Designing a minibinder against a Bacteroides cellulosilyticus DUF3791 protein

This site on the DUF3791 domain-containing protein from Bacteroides cellulosilyticus posed a mixed chemical problem. Its helices and a neighboring loop presented hydrophobic side chains among amides and charged groups, and a binder had to cover the former while accommodating the latter.

Target sequence: MLMDTFKEKNYICLLHKKASFMDKQKTNIQIPDVNELNFTIALISEFSKRFNLGQKQAFNYINRFKGMQFLRKHYQSLHTQSFDDAIDEILTVCQHNGGKLK

The starting 70-residue minibinder, which met the site with two helices: EEEEEEEEEGEGEEERRRRMLRKLLRTAVMAITEVIEEFKNGGETPEEVKEKLYLIIEVVRDAAMDILEQ

Co-folded model of the target and the binder:
């Protein structure tokens, strides 16, 4: 709401520290909260820019080659990294699973 | 009297799915609200807003399908 001032990187980092303690018990089911959703959307947007894809194309690529599963499973680690580093990891996972961007 | 207790307990898995879907819905509403407020405050172009809304919907749909498949 009013709090969305585009300090998204710092916001994500601060919430990571608060939430990680509570999430240890429920690692078998991952429901994105607002922080994970915002991180996921920003990551897809940056991925789309970096590889010159439409946003739907970027989402479909990442999802098809198990990148969305990886992101949800490893959100706690990924959101502590820069977007460039997180995108590198997602790309590596997708390529390992048969995804080729060109 | 015991059937009411069975009814509540017997729907534990369904209740879990409903709780998860309610949480997901709250997440989606909060994210959409943030995007709309940012647009009202002049922080983004209409095209940027459309792209964010599209992605929110896609990610939420994917998460909802995961919940329903459990």
């Amino acid at each position: 709401m009013l709090m969305d001032t585009f300090k998204e990187k710092n916001y994500i980092c601060l919430l990571h520290k608060k939430a990680s303690f509570m999430d240890k018990q429920k690692t078998n089911i991952q429901i994105p909260d607002v922080n994970e959703l915002n991180f996921t959307i920003a990551l897809i947007s940056e991925f789309s820019k970096r590889f010159n894809l439409g946003q739907k194309q970027a989402f479909n690529y990442i999802n098809r080659f198990k990148g969305m599963q990886f992101l949800r499973k490893h959100y706690q680690s990924l959101h502590t990294q820069s977007f460039d580093d997180a995108i590198d990891e997602i790309l590596t996972v997708c390529q390992h699973n048969g995804g080729k961007l060109k | 009297e015991e059937e009411e207790e069975e009814e509540e307990e017997g729907e534990g898995e369904e209740e879990r799915r409903r709780r998860m879907l309610r949480k997901l819905l709250r997440t989606a509403v909060m994210a959409i609200t943030e995007v709309i407020e940012e647009f009202k405050n002049g922080g983004e172009t209409p095209e940027e807003v459309k792209e964010k809304l599209y992605l929110i919907i896609e990610v939420v749909r994917d998460a909802a399908m995961d919940i329903l498949e459990q």

All structures and outcomes here were computed rather than measured, and real binding may differ.

1. Glu38→Met + Glu44→Phe in the binder had a neutral influence on predicted binding. Neither position made steady target contact before or after, although the pose shifted and binder Val60 reached target Leu37. The starting sequence remained the working design.

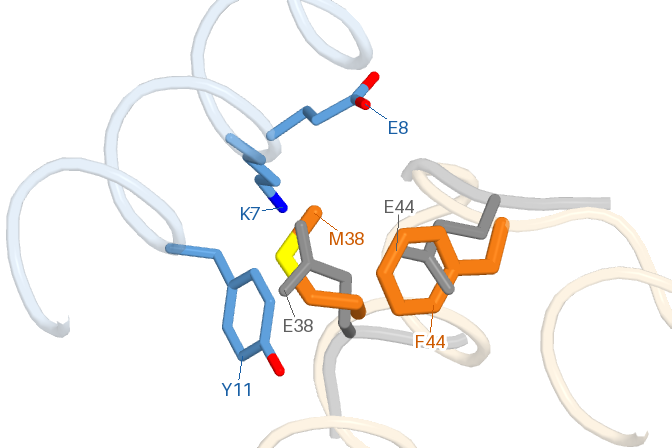
Glu38→Met + Glu44→Phe with target Lys7, Glu8 and Tyr11, the old binder overlaid on the new pose (old side chains gray, new orange, target blue). Dashes in these pictures mark polar contacts in a single prediction; the discussion ignores those that don't recur across predictions.

2. Under Met20→Phe, the modelled interface became neither stronger nor weaker. Methionine in the first helix had touched target loop residues Ile29 and Ile31, whereas the more rigid ring reached only Ile31. The swap was dropped.

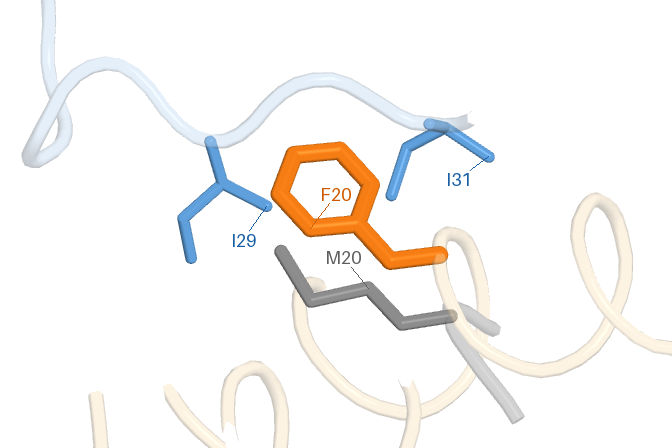
Met20→Phe beside target Ile29 and Ile31.

3. Thr27→Tyr + Ala31→His reduced predicted target engagement and was discarded. Binder Thr27 had hydrogen-bonded to the backbone of target Pro32, and both original residues had rested against target Leu37. The variant could not be placed reliably, perhaps because the rings crowded a closely fitting stretch of the first helix.

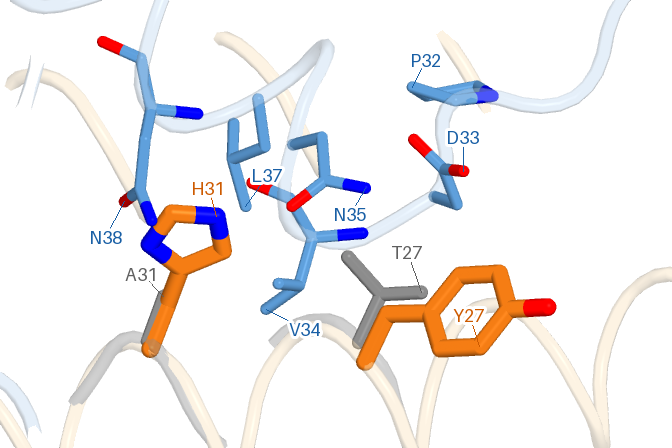
Thr27→Tyr + Ala31→His overlaid on the earlier pose, with target Pro32, Val34 and Leu37.

4. In the computed complex, the Leu55→Trp + Ile56→Leu variant bound far less favorably than the working design and was rejected. In the second helix, Leu55 had fitted against target Ile41, Ile44 and Gln55, with binder Ile56 sharing Ile41. No dependable pose emerged. An oversized tryptophan was a plausible cause, though it was not tested alone.

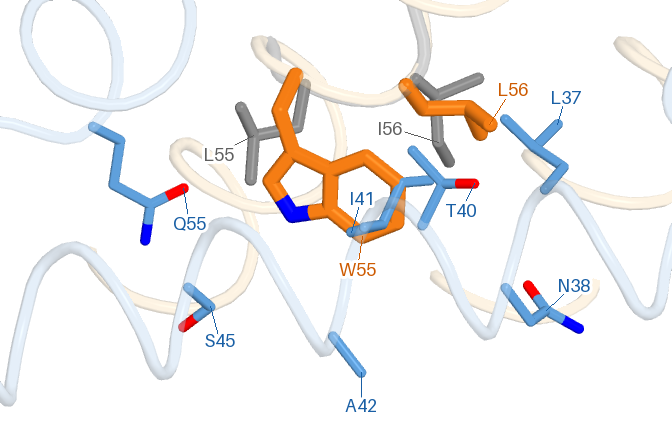
Leu55→Trp + Ile56→Leu overlaid on the earlier pose, with target Leu37, Ile41 and Gln55.

5. Applied to this binder, Glu38→Met + Val59→Tyr was predicted to be neutral. Tyrosine kept valine's contacts with target Leu37 and Thr40, reached Met68 and Arg72, and hydrogen-bonded to Glu36, while binder position 38 stayed unengaged. The pose also shifted, possibly offsetting those additions. Neither swap was kept.

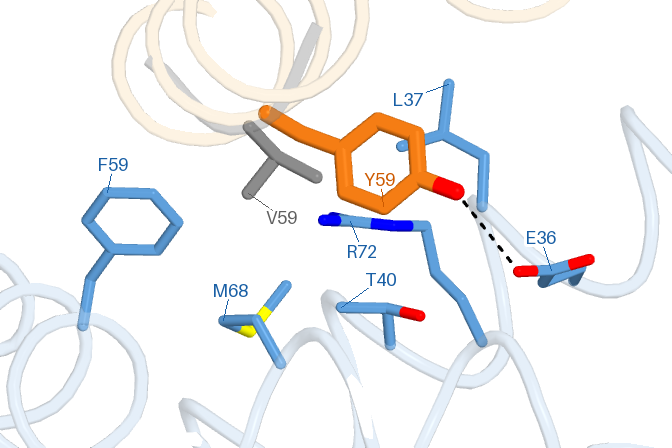
Val59→Tyr with target Glu36, Leu37, Thr40, Met68 and Arg72, the old binder overlaid on the new pose.

6. With Glu34→Arg + Glu58→Gln, the modelled complex seemed just as tightly bound. Arginine only grazed target Asn38, to which glutamate had hydrogen-bonded, and binder position 58 stayed against target Phe59. A new hydrogen bond from binder Gln70 to target Gln30 may have compensated. The working design was unchanged.

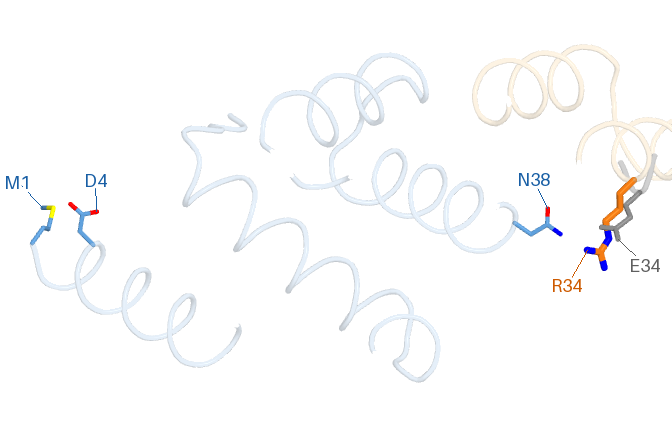
Glu34→Arg with target Met1, Asp4 and Asn38.

7. Glu58→Phe in the second helix favored predicted binding. Glutamate had leaned on target Phe59, and phenylalanine kept that contact while adding target Lys56. A nonpolar side chain probably suited the aromatic ring and lysine's hydrocarbon stem better than a carboxylate did. This became the working design.

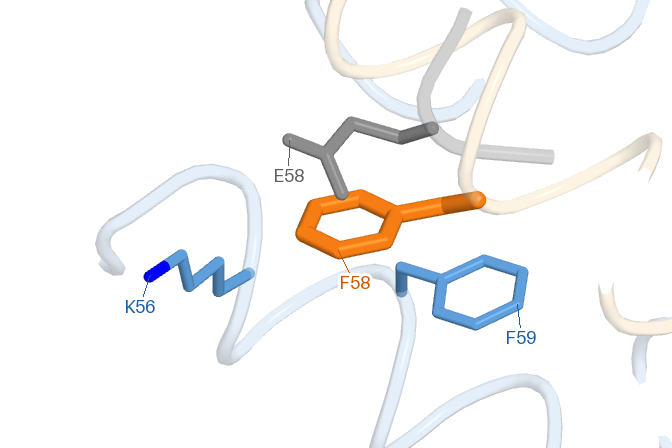
Glu58→Phe beside target Lys56 and Phe59.

8. Under Glu8→Thr + Met20→Leu, the predicted interface stayed about as strong. Binder loop position 8 had no lasting target contact either way. Leucine retained target Ile31 but lost the contact methionine now made with target Gln30, apparently at little cost. Both swaps were left behind.

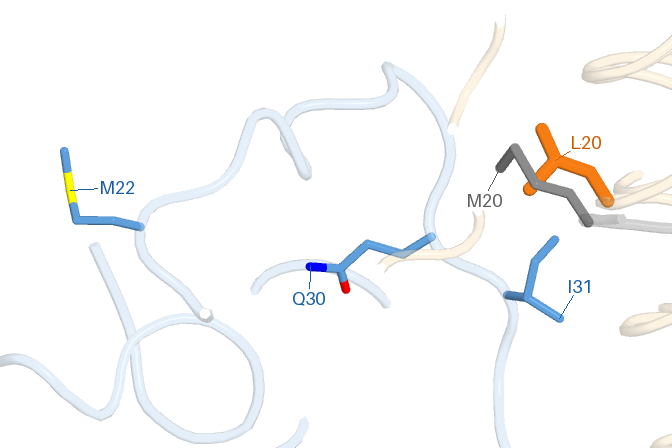
Met20→Leu with target Met22, Gln30 and Ile31.

9. Met30→Tyr + Lys52→Met lowered computed target engagement and was set aside. Binder Met30 had lain against target Val34, while binder Lys52 had only brushed target Ile41. Tyrosine may have fitted less well than flexible methionine, but the variant's placement was too uncertain to blame either swap.

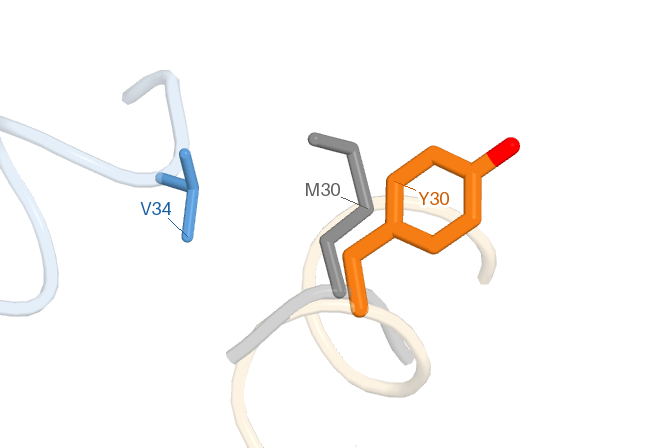
Met30→Tyr overlaid on the earlier pose, beside target Val34.

10. In the modelled complex, the Glu51→Asn + Asp62→Met variant bound far more favorably than the working design. Binder position 51 touched target Gln55 before and after. Farther along the second helix, Asp62 had formed a hydrogen bond with target Asn63 and a salt bridge with Arg72. Methionine instead lay against both and reached target Phe59 and Met68. Burying that nonpolar surface plausibly outweighed the lost polar bonds, which must compete with water, although Asn51 may also have contributed. Both swaps were carried forward.

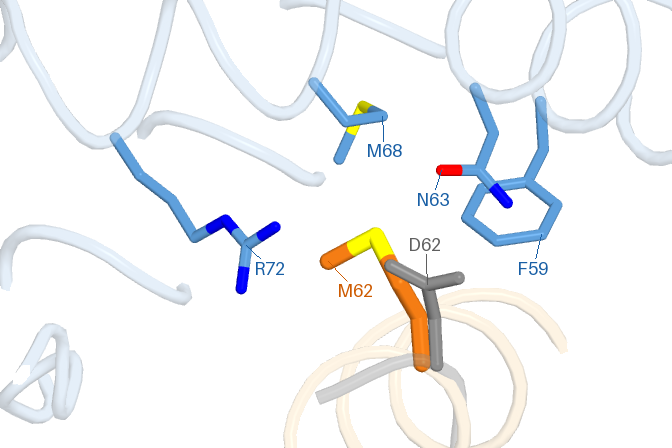
Asp62→Met among target Phe59, Asn63, Met68 and Arg72.

11. Ala31→Ile + Leu55→Ser was predicted to be highly detrimental and was rejected. Serine kept target Ile41 and hydrogen-bonded to Gln55 but lost Ile44, while binder Ile31 added target Val34 to its Leu37 contact. Binder Ala63 reached target Pro32, but the hydrogen bonds to target Pro32 and Asn38 vanished, as did binder Val59's contact with target Met68. Lost hydrophobic bulk, crowding of the first helix, or both could have been responsible.

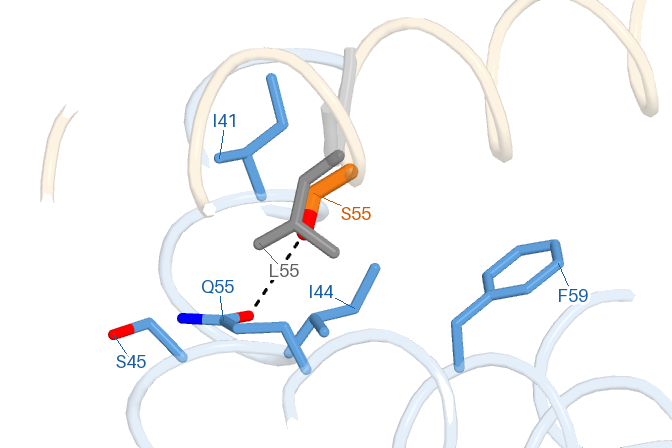
Leu55→Ser with target Ile41, Ile44 and Gln55.

12. With Leu24→His, the computed complex seemed much more loosely bound. Leucine in the first helix had covered target Pro32, and the variant found no trustworthy pose. This lone swap suggested that a polar ring poorly matched proline's nonpolar surface. Leucine stayed.

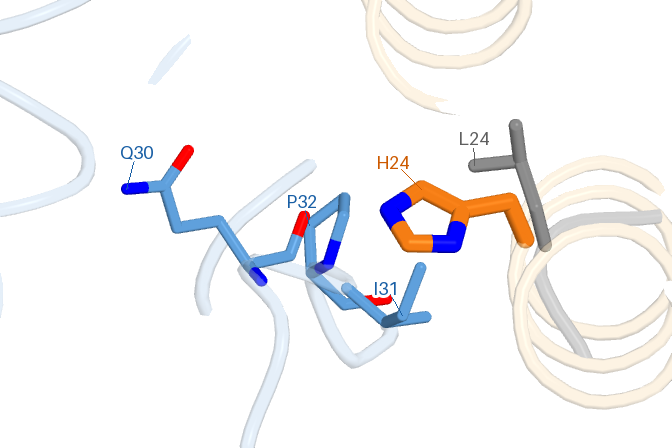
Leu24→His overlaid on the earlier pose, with target Gln30, Ile31 and Pro32.

13. Met20→Lys + Phe58→Leu favored predicted binding, and both entered the working design. Lysine kept the contact with target Ile31, presumably through its hydrocarbon stem, and leucine held target Phe59 while releasing Lys56. Binder Leu24 and Asp66 gained target Ile31 and Ile29, respectively, while binder Val59 lost target Met68. Closer seating against the target loop may have helped, but neither swap could be credited alone.

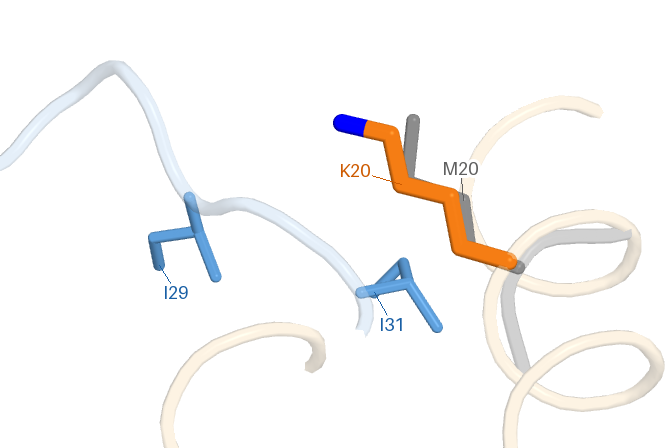
Met20→Lys with target Ile29 and Ile31, the old binder overlaid on the new pose.

14. Under Val59→Ile + Gln70→Ala, the modelled interface became weaker. Isoleucine added target Ile41 and Ile44 to valine's Leu37, Thr40 and Phe59. However, alanine gave up glutamine's contact with target Ile29, and binder Asp66 lost it too. Since the larger tyrosine had been tolerated at 59, albeit in a shifted pose, releasing the loop seemed a likelier cause than bulk alone. Neither swap was retained.

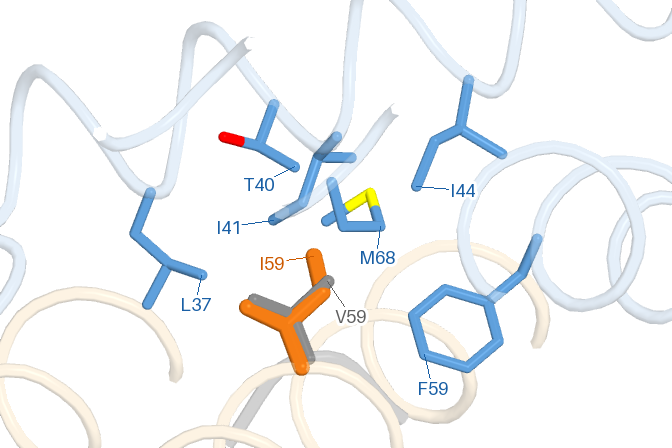
Val59→Ile among target Leu37, Thr40, Ile41, Ile44 and Phe59.

15. Thr27→Asn + Ala63→Val improved predicted target engagement. Asparagine preserved the backbone hydrogen bond to target Pro32 and the Asp33 contact, but left Val34 and Leu37. Valine reached target Pro32 from the second helix, where alanine had made no steady contact. That extra cover may have outweighed the losses, which included binder Val59 leaving target Leu37 and binder Met62 leaving target Arg72. The pair joined the working design.

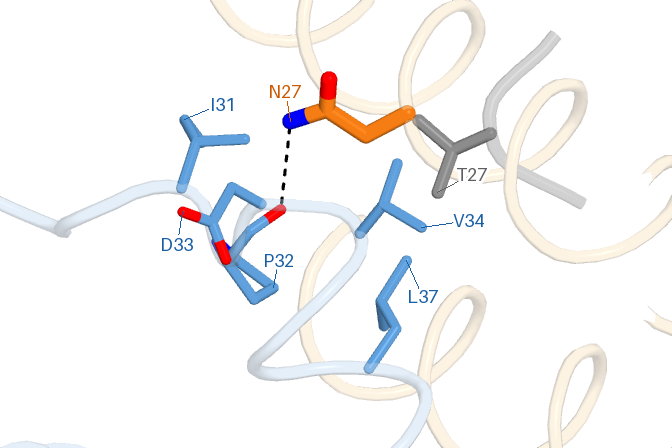
Thr27→Asn with target Pro32, Asp33, Val34 and Leu37.

16. In the computed complex, the Glu6→Asp + Ile67→Val variant bound about as favorably as the working design and was not adopted. Binder position 6 stayed unengaged. Isoleucine had rested on target Ile31, whereas the shorter valine only skimmed Ile29 and Ile31. In possible compensation, binder Lys20 hydrogen-bonded to the target Ile29 backbone and binder Met62 regained target Arg72.

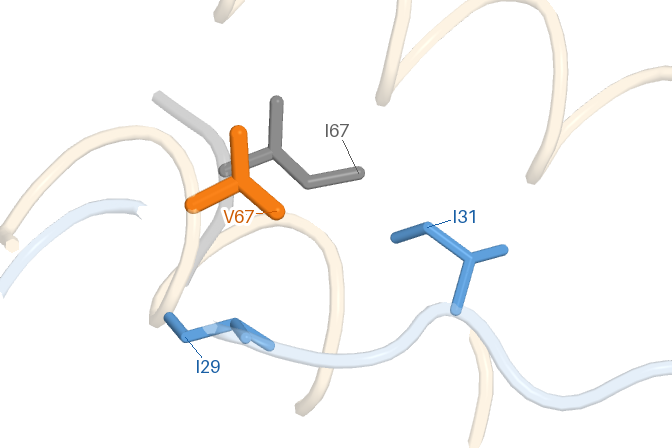
Ile67→Val beside target Ile29 and Ile31.

17. Applied to the working design, Arg17→Lys + Ile56→Leu was predicted to be neutral. Binder position 17 made no consistent contact, leucine kept target Ile41 and added Leu37, and binder Leu55 reached target Ser45. The pair was not kept, but tolerance of Leu56 here pointed toward tryptophan as the problem in variant 4.

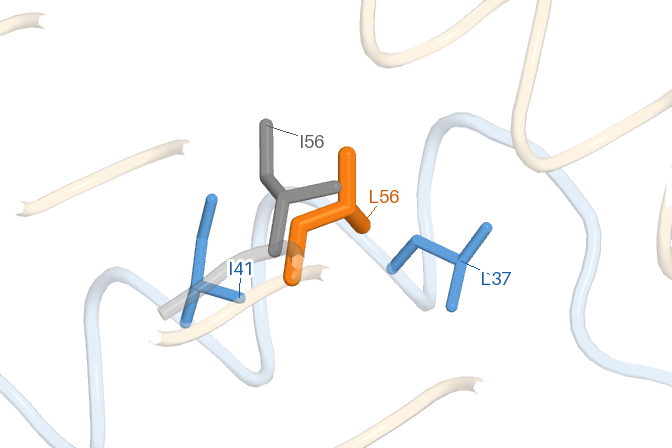
Ile56→Leu beside target Leu37 and Ile41.

The best design overall was variant 15, predicted to bind far better than the start and with a confidently modelled interface. It carried Met20→Lys + Thr27→Asn + Glu51→Asn + Glu58→Leu + Asp62→Met + Ala63→Val.

Final sequence: EEEEEEEEEGEGEEERRRRKLRKLLRNAVMAITEVIEEFKNGGETPEEVKNKLYLIILVVRMVAMDILEQ

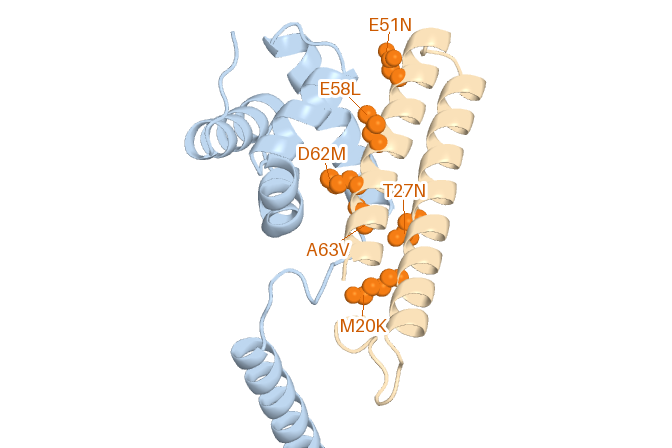
The whole final complex, with the target pale blue, the binder pale orange and side chains that differ from the start as orange spheres.

Against the target's helices, the predictions favored nonpolar side chains on the binder's second helix: Leu55 on target Ile41 and Ile44, leucine or phenylalanine at 58 on target Phe59, and Met62, introduced with Asn51, across target Phe59 and Met68. Against the target loop, they favored binder Leu24 and the Asn27 and Val63 pair around target Pro32, with the backbone hydrogen bond preserved. Binder position 20 accepted several side chains able to touch target Ile31, and position 56 accepted isoleucine or leucine.

The predictions disfavored histidine at binder position 24. On the less certain evidence of paired swaps, they also disfavored tryptophan or serine at 55, bulkier residues at 31, tyrosine at 27 or 30, and trimming Gln70 away from target Ile29. Extra contacts alone did not reliably improve predicted binding, particularly when the hold on the target loop slipped.